Biochemist: Which surface of this bacterial PAC domain-containing protein does our minibinder cover?

The target is MDILSSVMSMKLDLYGQMDTQDPDTGAIKKEWNYIDTIYCSAKGLISNTISARSSDRQLLDNRYKNEQFIQIRTIEKLNMRHKIKNLRNKENKYIWTELDYPTETPTVFEIVGVTPITDPFGTIIGYNSTAKRSENQEIGI

The binder starts as QSPIDIAKDMYKEFKKSGDKELKEILLKFVRGLLLKLEFDNEDNPDDPEYQKQLRMLDEMYYEVKNQ

Structure prediction before any mutation:
Amino acid sequence: MDILSSVMSMKLDLYGQMDTQDPDTGAIKKEWNYIDTIYCSAKGLISNTISARSSDRQLLDNRYKNEQFIQIRTIEKLNMRHKIKNLRNKENKYIWTELDYPTETPTVFEIVGVTPITDPFGTIIGYNSTAKRSENQEIGI
Amino acid sequence: QSPIDIAKDMYKEFKKSGDKELKEILLKFVRGLLLKLEFDNEDNPDDPEYQKQLRMLDEMYYEVKNQ
Repeated sequence: MDILSSVMSMKLDLYGQMDTQDPDTGAIKKEWNYIDTIYCSAKGLISNTISARSSDRQLLDNRYKNEQFIQIRTIEKLNMRHKIKNLRNKENKYIWTELDYPTETPTVFEIVGVTPITDPFGTIIGYNSTAKRSENQEIGI
Repeated sequence: QSPIDIAKDMYKEFKKSGDKELKEILLKFVRGLLLKLEFDNEDNPDDPEYQKQLRMLDEMYYEVKNQ
């Protein structure tokens, strides 16, 4: 049983980058591998007063990327070699998506900052990660 | 049943049993709840109900961790 599902509202798929050596050339190449699905809480970092209530917003999502940064709270420590995908709520509905008409796909984020969260006694209880929209939306480069 | 009520019930059971497996479950649950509460109340950190819940959970975490 996953006790965190009762207190954390969202979950994400965590990907890590691994160095592999091409046996033919000796060159180092980087591959993204699924690591785990973890529970989290996430919300947009940018205090943008643009309301999401306009019908035009759906057509302009890719052009109004003031939501390029999000905050993610986890018990697990993430690092800047991680990407995340499939950020979703308890109903498994994706929260941030990319529209490439007619297809809508979950946004891939890169971790750009990690800050510990402490209790009043200095004990680390979790982490706040700042993530930005990845320039490369395809994992498995 | 609210996540705070769940934490209180687990805390009462831990105080009775001293079960080390329950200790670890309770610590993880309280950490998750603290993270969620801080995230949800980030824009109104002075809310008195939030502050009451935060103090109670912080005290619970400290007491359980040190047993």

Structural biologist: The binder's second helix crosses the target's helical I3, L4 and V7, a hydrophobic patch around I75, I117 and I125, and strands bearing K43 and R73. Its third helix meets the target loop from D119 to T123. All structures and binding outcomes here are computed predictions, not measurements.

Biochemist: What does Y61H do in the binder's third helix?

Structural biologist: Predicted affinity rises sharply. Tyrosine only grazes target D119 and T123; histidine grazes these and I125. A smaller polar ring may suit this loop, but the contacts don't explain so large a gain, especially as binder R31 loses its hydrogen bond to the I125 backbone and binder D58 now sits near the like-charged D119. This becomes the parent sequence.

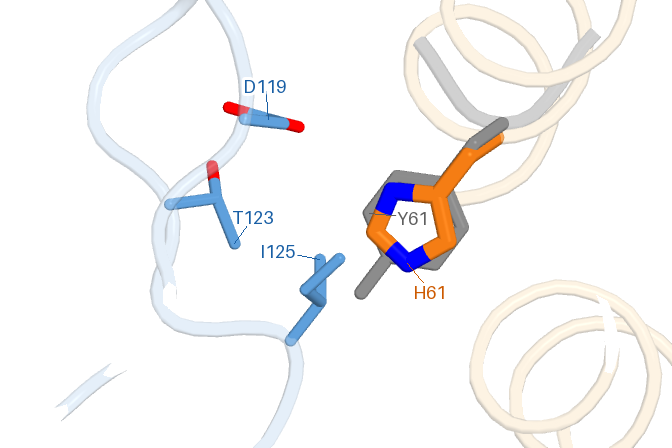
Y61H beside target D119, T123 and I125, with the old side chain gray, the new one orange and target residues blue. Each close-up shows one of several predicted models, with close polar atoms joined by dashes; the text counts only contacts that most of the models share.

Biochemist: And E38S, in the second helix?

Structural biologist: Predicted affinity holds steady. Glutamate only brushes target R73 and I117, while serine hydrogen-bonds to R73. That bond brings no evident advantage, and E38 stays.

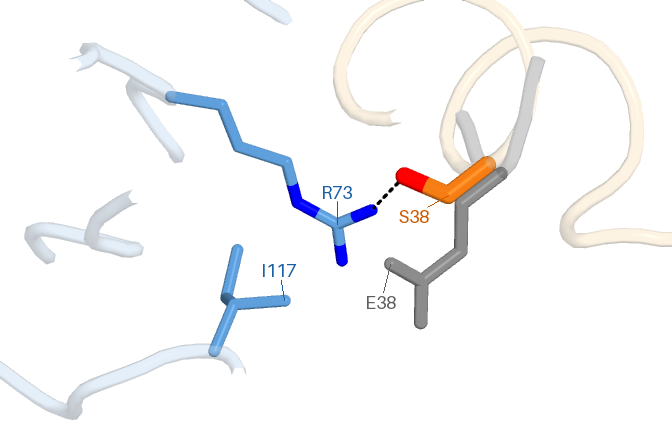
E38S with target R73 and I117.

Biochemist: What about its neighbor, with F39Y?

Structural biologist: Predicted affinity is about the same. Phenylalanine lies against target S41, A42, K43, Q71 and R73, with a backbone hydrogen bond to K43. Tyrosine keeps only the packing on S41 and K43, so the site seems tolerant. The parent sequence stands.

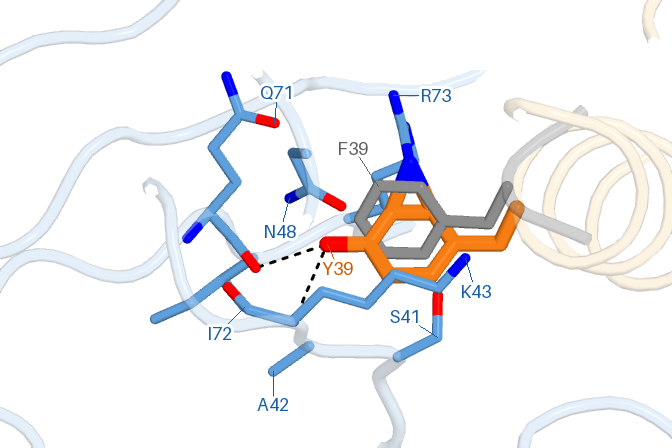
F39Y near target S41, A42, K43, Q71 and R73.

Biochemist: How does F29M fare, earlier in that helix?

Structural biologist: It leaves predicted affinity essentially unchanged. Methionine covers target I3 and V7 as phenylalanine does, suggesting that a flexible hydrophobic chain can stand in for the ring. F29 remains.

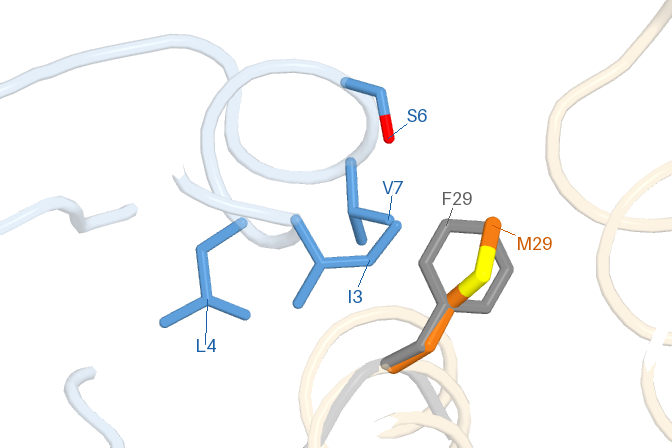
F29M beside target I3, L4, S6 and V7.

Biochemist: And F29Q at the same position?

Structural biologist: Predicted affinity falls, so it is set aside. Glutamine still reaches target I3 and V7, but its polar amide is probably a poorer partner for these hydrocarbon side chains than phenylalanine or methionine.

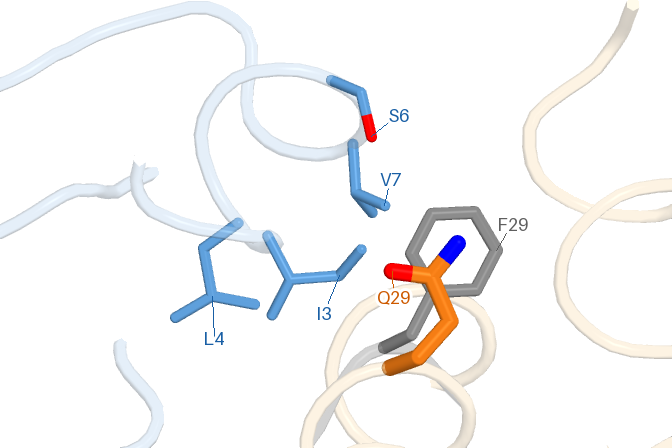
F29Q beside target I3, L4, S6 and V7.

Biochemist: What happens with R31I, in the second helix?

Structural biologist: It is predicted to weaken binding greatly. Arginine rests against target I75 and I125; with isoleucine, the binder has no reliable placement. Perhaps arginine's long stem reaches a surface that a short, branched chain cannot. R31 stays.

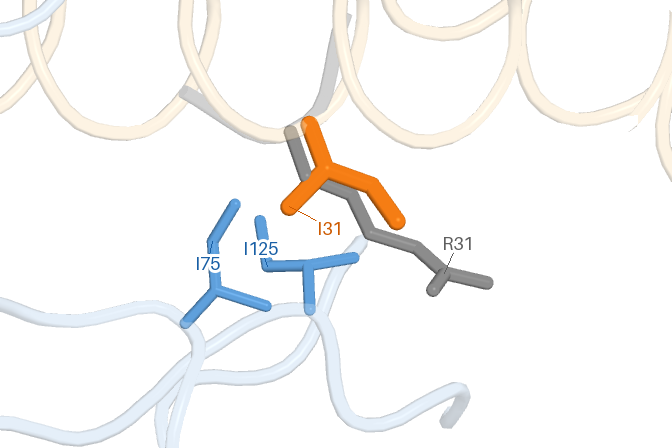
R31I with target I75 and I125.

Biochemist: Suppose F39Y comes with D58S, in the third helix?

Structural biologist: Predicted affinity barely moves. Tyrosine retains only target K43 and R73. Aspartate sits against target P120, close to the negative D119, while serine meets D119 and F121 without that repulsion. Removing the charge brings no net gain in this pairing, and neither change is kept.

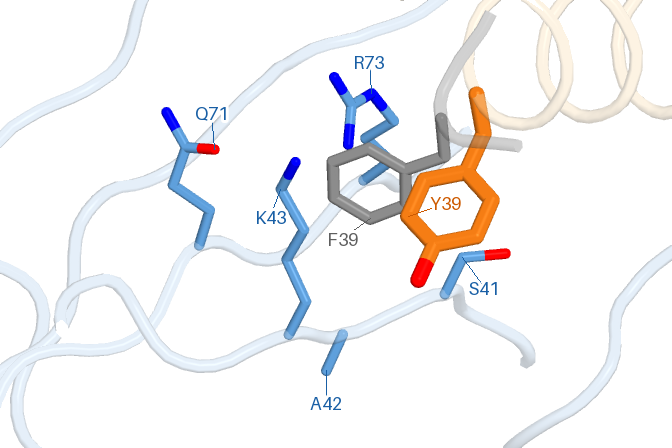
F39Y near target S41, A42, K43, Q71 and R73.

Biochemist: And K28R in the second helix, with D58N?

Structural biologist: Predicted affinity increases. Lysine lies against target M1 and L4, whereas arginine packs against I3 and L4 and forms salt bridges with D2 and E76. Asparagine keeps the contact with target P120 without placing a negative charge near D119. Either could contribute, and both enter the parent sequence.

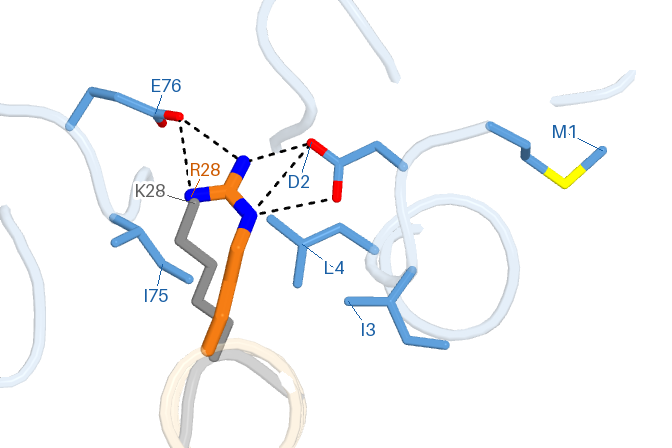
K28R among target M1, D2, I3, L4, I75 and E76.

Biochemist: What about F39M with Y62F, in the third helix?

Structural biologist: There is little difference in predicted affinity. Methionine covers target S41, A42, K43 and R73, as phenylalanine does in this parent, and adds Q71. Either ring at binder position 62 meets target F121, so the hydroxyl looks dispensable. Neither change is adopted.

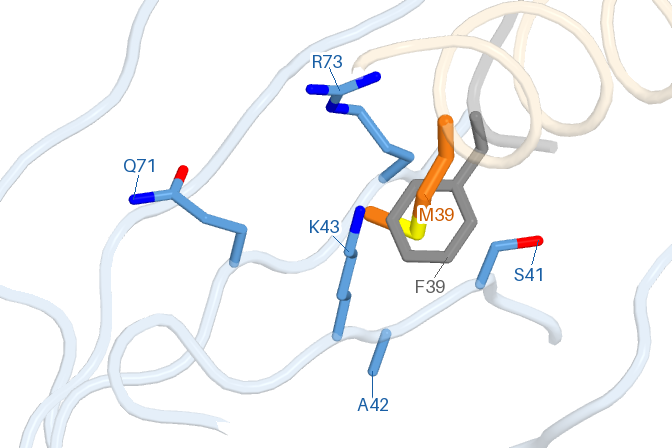
F39M against target S41, A42, K43, Q71 and R73.

Biochemist: How do R28Y, N58F and Y62F do together?

Structural biologist: Predicted affinity drops steeply, and the variant is discarded. Y28 touches target L4 and I75 and hydrogen-bonds to E76, but arginine's salt bridges are gone. F58 keeps target P120 and adds a nonpolar ring against the charged D119, while F62 still meets F121. The changes at 28 and 58 are both plausible causes.

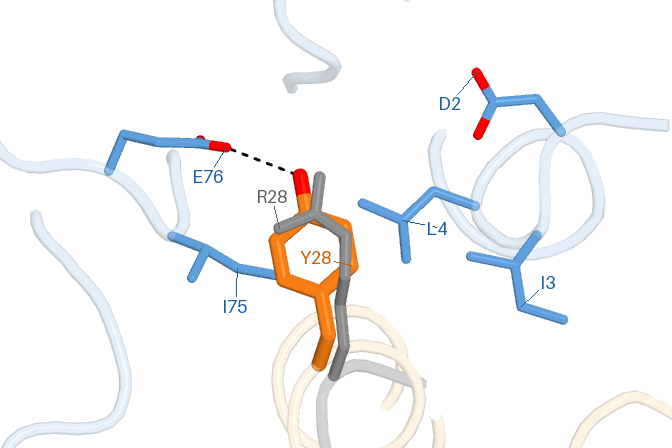
R28Y among target D2, I3, L4, I75 and E76.

Biochemist: And R28W, F29Q and F39D?

Structural biologist: Predicted affinity decreases drastically, with no dependable bound arrangement, so the parent sequence stands. Tryptophan cannot form arginine's salt bridges to target D2 and E76, glutamine is already unfavorable alone beside I3 and V7, and aspartate replaces a ring spanning the target strands. Their effects can't be separated.

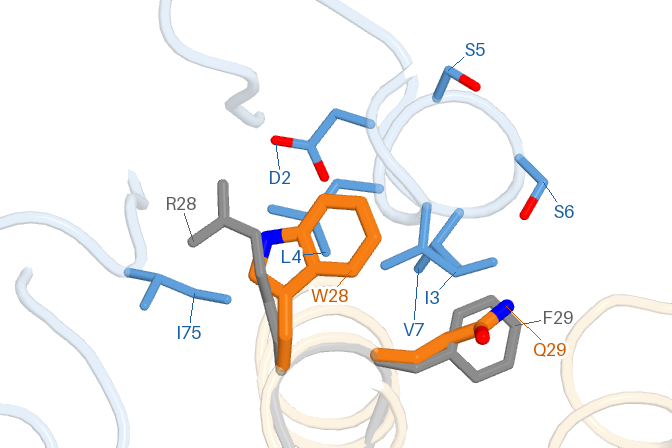
R28W and F29Q near target D2, I3, L4, V7 and I75, with the variant overlaid on the earlier design's pose.

Biochemist: What about I6Q in the first helix, with L33F and F39M in the second?

Structural biologist: This variant is predicted to strengthen binding. Isoleucine has no consistent target contact, while glutamine hydrogen-bonds to target S6. F33 puts a larger hydrophobic face where leucine meets target V7, and M39 again adds Q71. Target R73 also switches its salt bridge from binder E42 to E38. No change can be credited alone, and all three join the parent sequence.

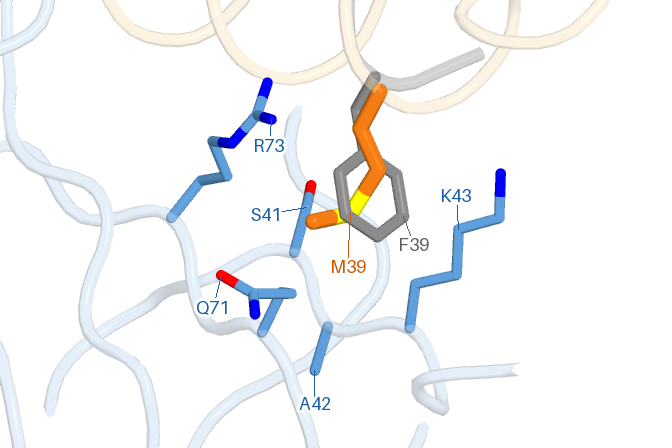
F39M against target S41, A42, K43, Q71 and R73.

Biochemist: What does R28F do alongside R31I?

Structural biologist: Predicted affinity falls a long way, and the binder's position becomes uncertain. The changes remove the arginine that pairs with target D2 and E76 and the one resting on I125. R31I alone has a similar effect, so this says little about R28F. Both arginines stay.

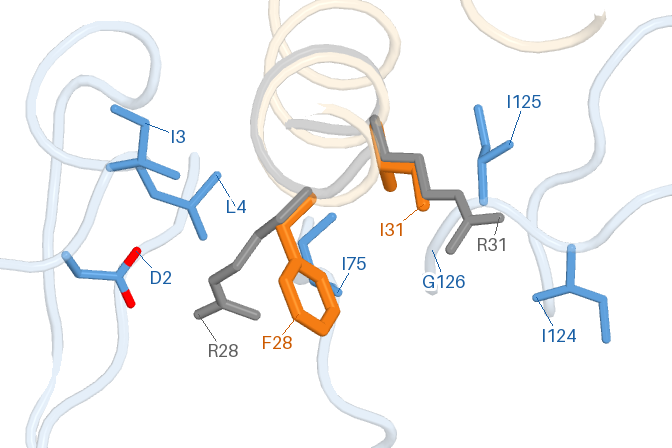
R28F and R31I near target D2, I3, L4, I75 and I125, with the variant overlaid on the earlier design's pose.

Biochemist: And I4M in the first helix, with K65R in the third?

Structural biologist: Predicted affinity stays level. Neither side chain at binder position 4 steadily touches the target. Arginine keeps lysine's packing against target T123 and adds a hydrogen bond to it, without evident benefit. Neither change is kept.

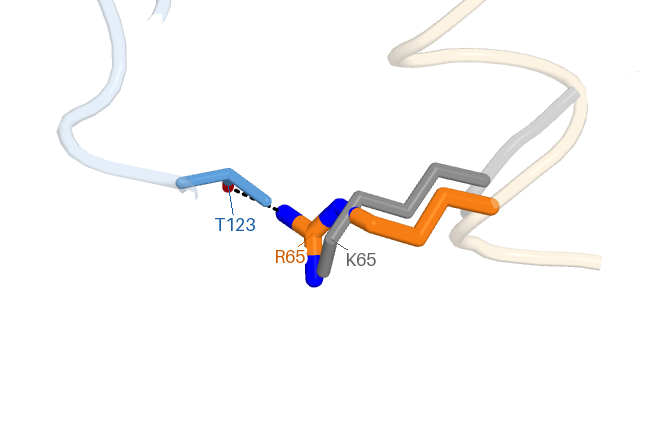
K65R beside target T123.

Biochemist: What if K65R comes with V30I and E59Q?

Structural biologist: Predicted affinity hardly shifts, and the parent sequence stands. Binder positions 30 and 59, in the second and third helices, make no lasting target contact before or after. Arginine rests on target T123, here without the hydrogen bond.

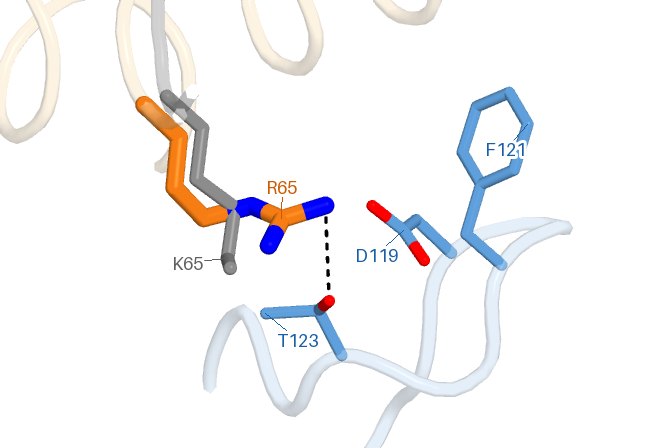
K65R near target D119, F121 and T123.

Biochemist: And K65R by itself?

Structural biologist: Predicted affinity is much the same. Both long, positive side chains lie against target T123 and appear interchangeable. K65 remains.

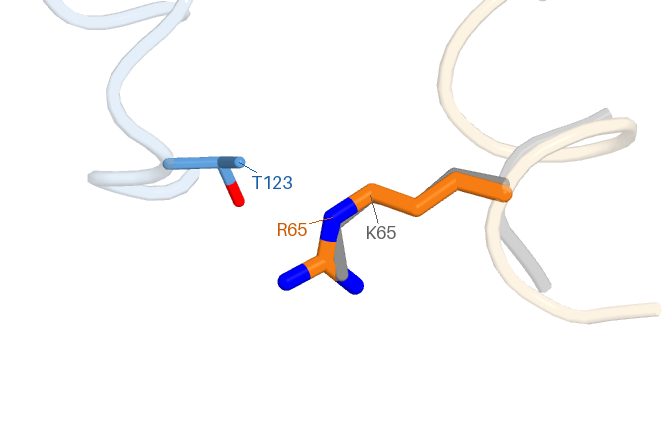
K65R beside target T123.

Biochemist: How about E59Q with Y62F?

Structural biologist: The pair has no clear effect on predicted affinity and is not retained. Binder position 59 still lacks a steady contact, and phenylalanine meets target F121 as tyrosine does, again suggesting that the ring suffices.

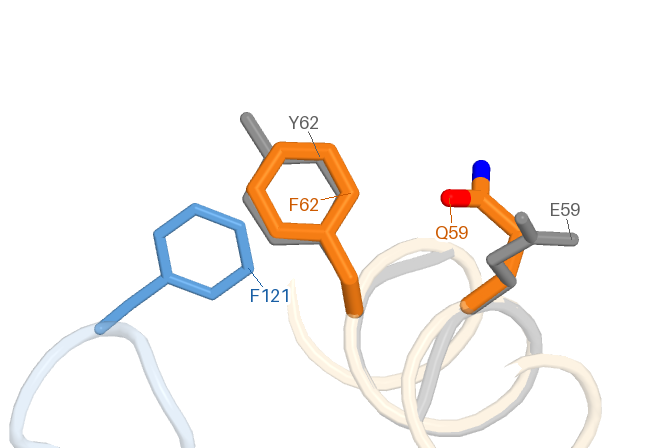
Y62F and E59Q with target F121.

Biochemist: What about R28Q with D43Y, in the loop after the second helix?

Structural biologist: They are predicted to weaken binding severely. Glutamine only skims target L4 and I75, losing the salt bridges to D2 and E76. Binder D43 pairs with target K43, which tyrosine merely brushes. Both losses of charge pairing may matter, and the variant is dropped.

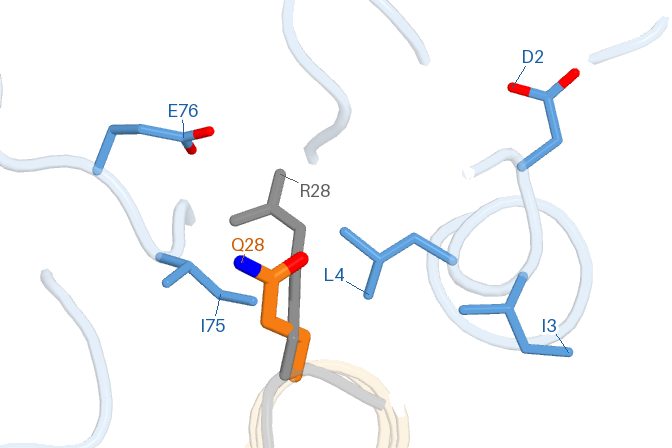
R28Q among target D2, I3, L4, I75 and E76.

Biochemist: And R28Q with P3F, in the first helix?

Structural biologist: Predicted affinity decreases sharply, so neither is kept. Phenylalanine packs against target S6 and V7, which proline only grazes, but binder Q6 loses its hydrogen bond to S6. Glutamine at 28 hardly reaches target I3 and L4 and again lacks the salt bridges. That recurring loss points toward R28Q, although it never appears alone.

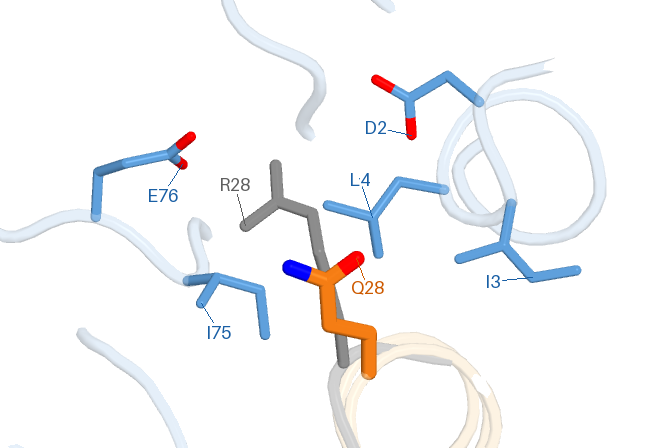
R28Q among target D2, I3, L4, I75 and E76.

Biochemist: Which design comes out best overall?

Structural biologist: The one carrying I6Q, K28R, L33F, F39M, D58N and Y61H. Its predicted affinity is far above the starting design's, and its interface is modelled with confidence.

Its sequence is QSPIDQAKDMYKEFKKSGDKELKEILLRFVRGFLLKLEMDNEDNPDDPEYQKQLRMLNEMHYEVKNQ

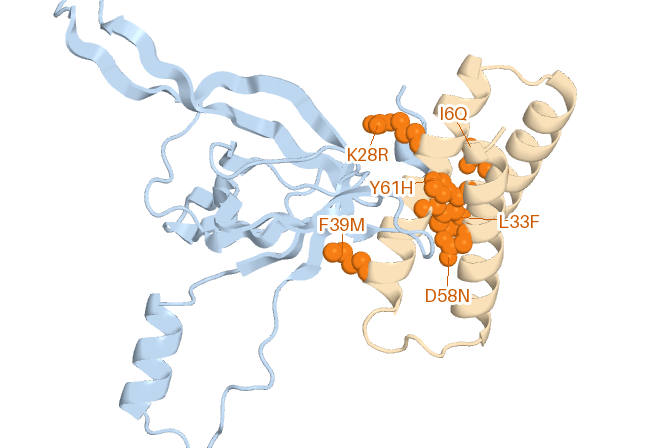
The final complex, with the target pale blue, the binder pale orange and side chains that differ from the start as orange spheres.

Biochemist: So what does this target want from a binder?

Structural biologist: The predictions favor a hydrophobic second helix flanked by matching charges. Binder F29 and F33 cover the target's I3 and V7 patch, with methionine also acceptable at 29. Binder R31, L34 and L35 gather on target I125, though the leucines are never varied. Position 39 accepts methionine or an aromatic ring over the target strands.

Around that core, they favor arginine at 28, facing target D2 and E76, and acidic residues near target K43 and R73, although serine serves at 38. Along the target's D119 loop, the clearest gain is histidine at 61, which hydrogen-bonds to D119 in the final design. Position 62 takes tyrosine or phenylalanine, and 65 lysine or arginine. Q6 and N58 supply neutral polar contacts, each gained only alongside other changes.

The predictions argue against glutamine at 29, isoleucine at 31 and, on the evidence of combined changes, an uncharged residue at 28.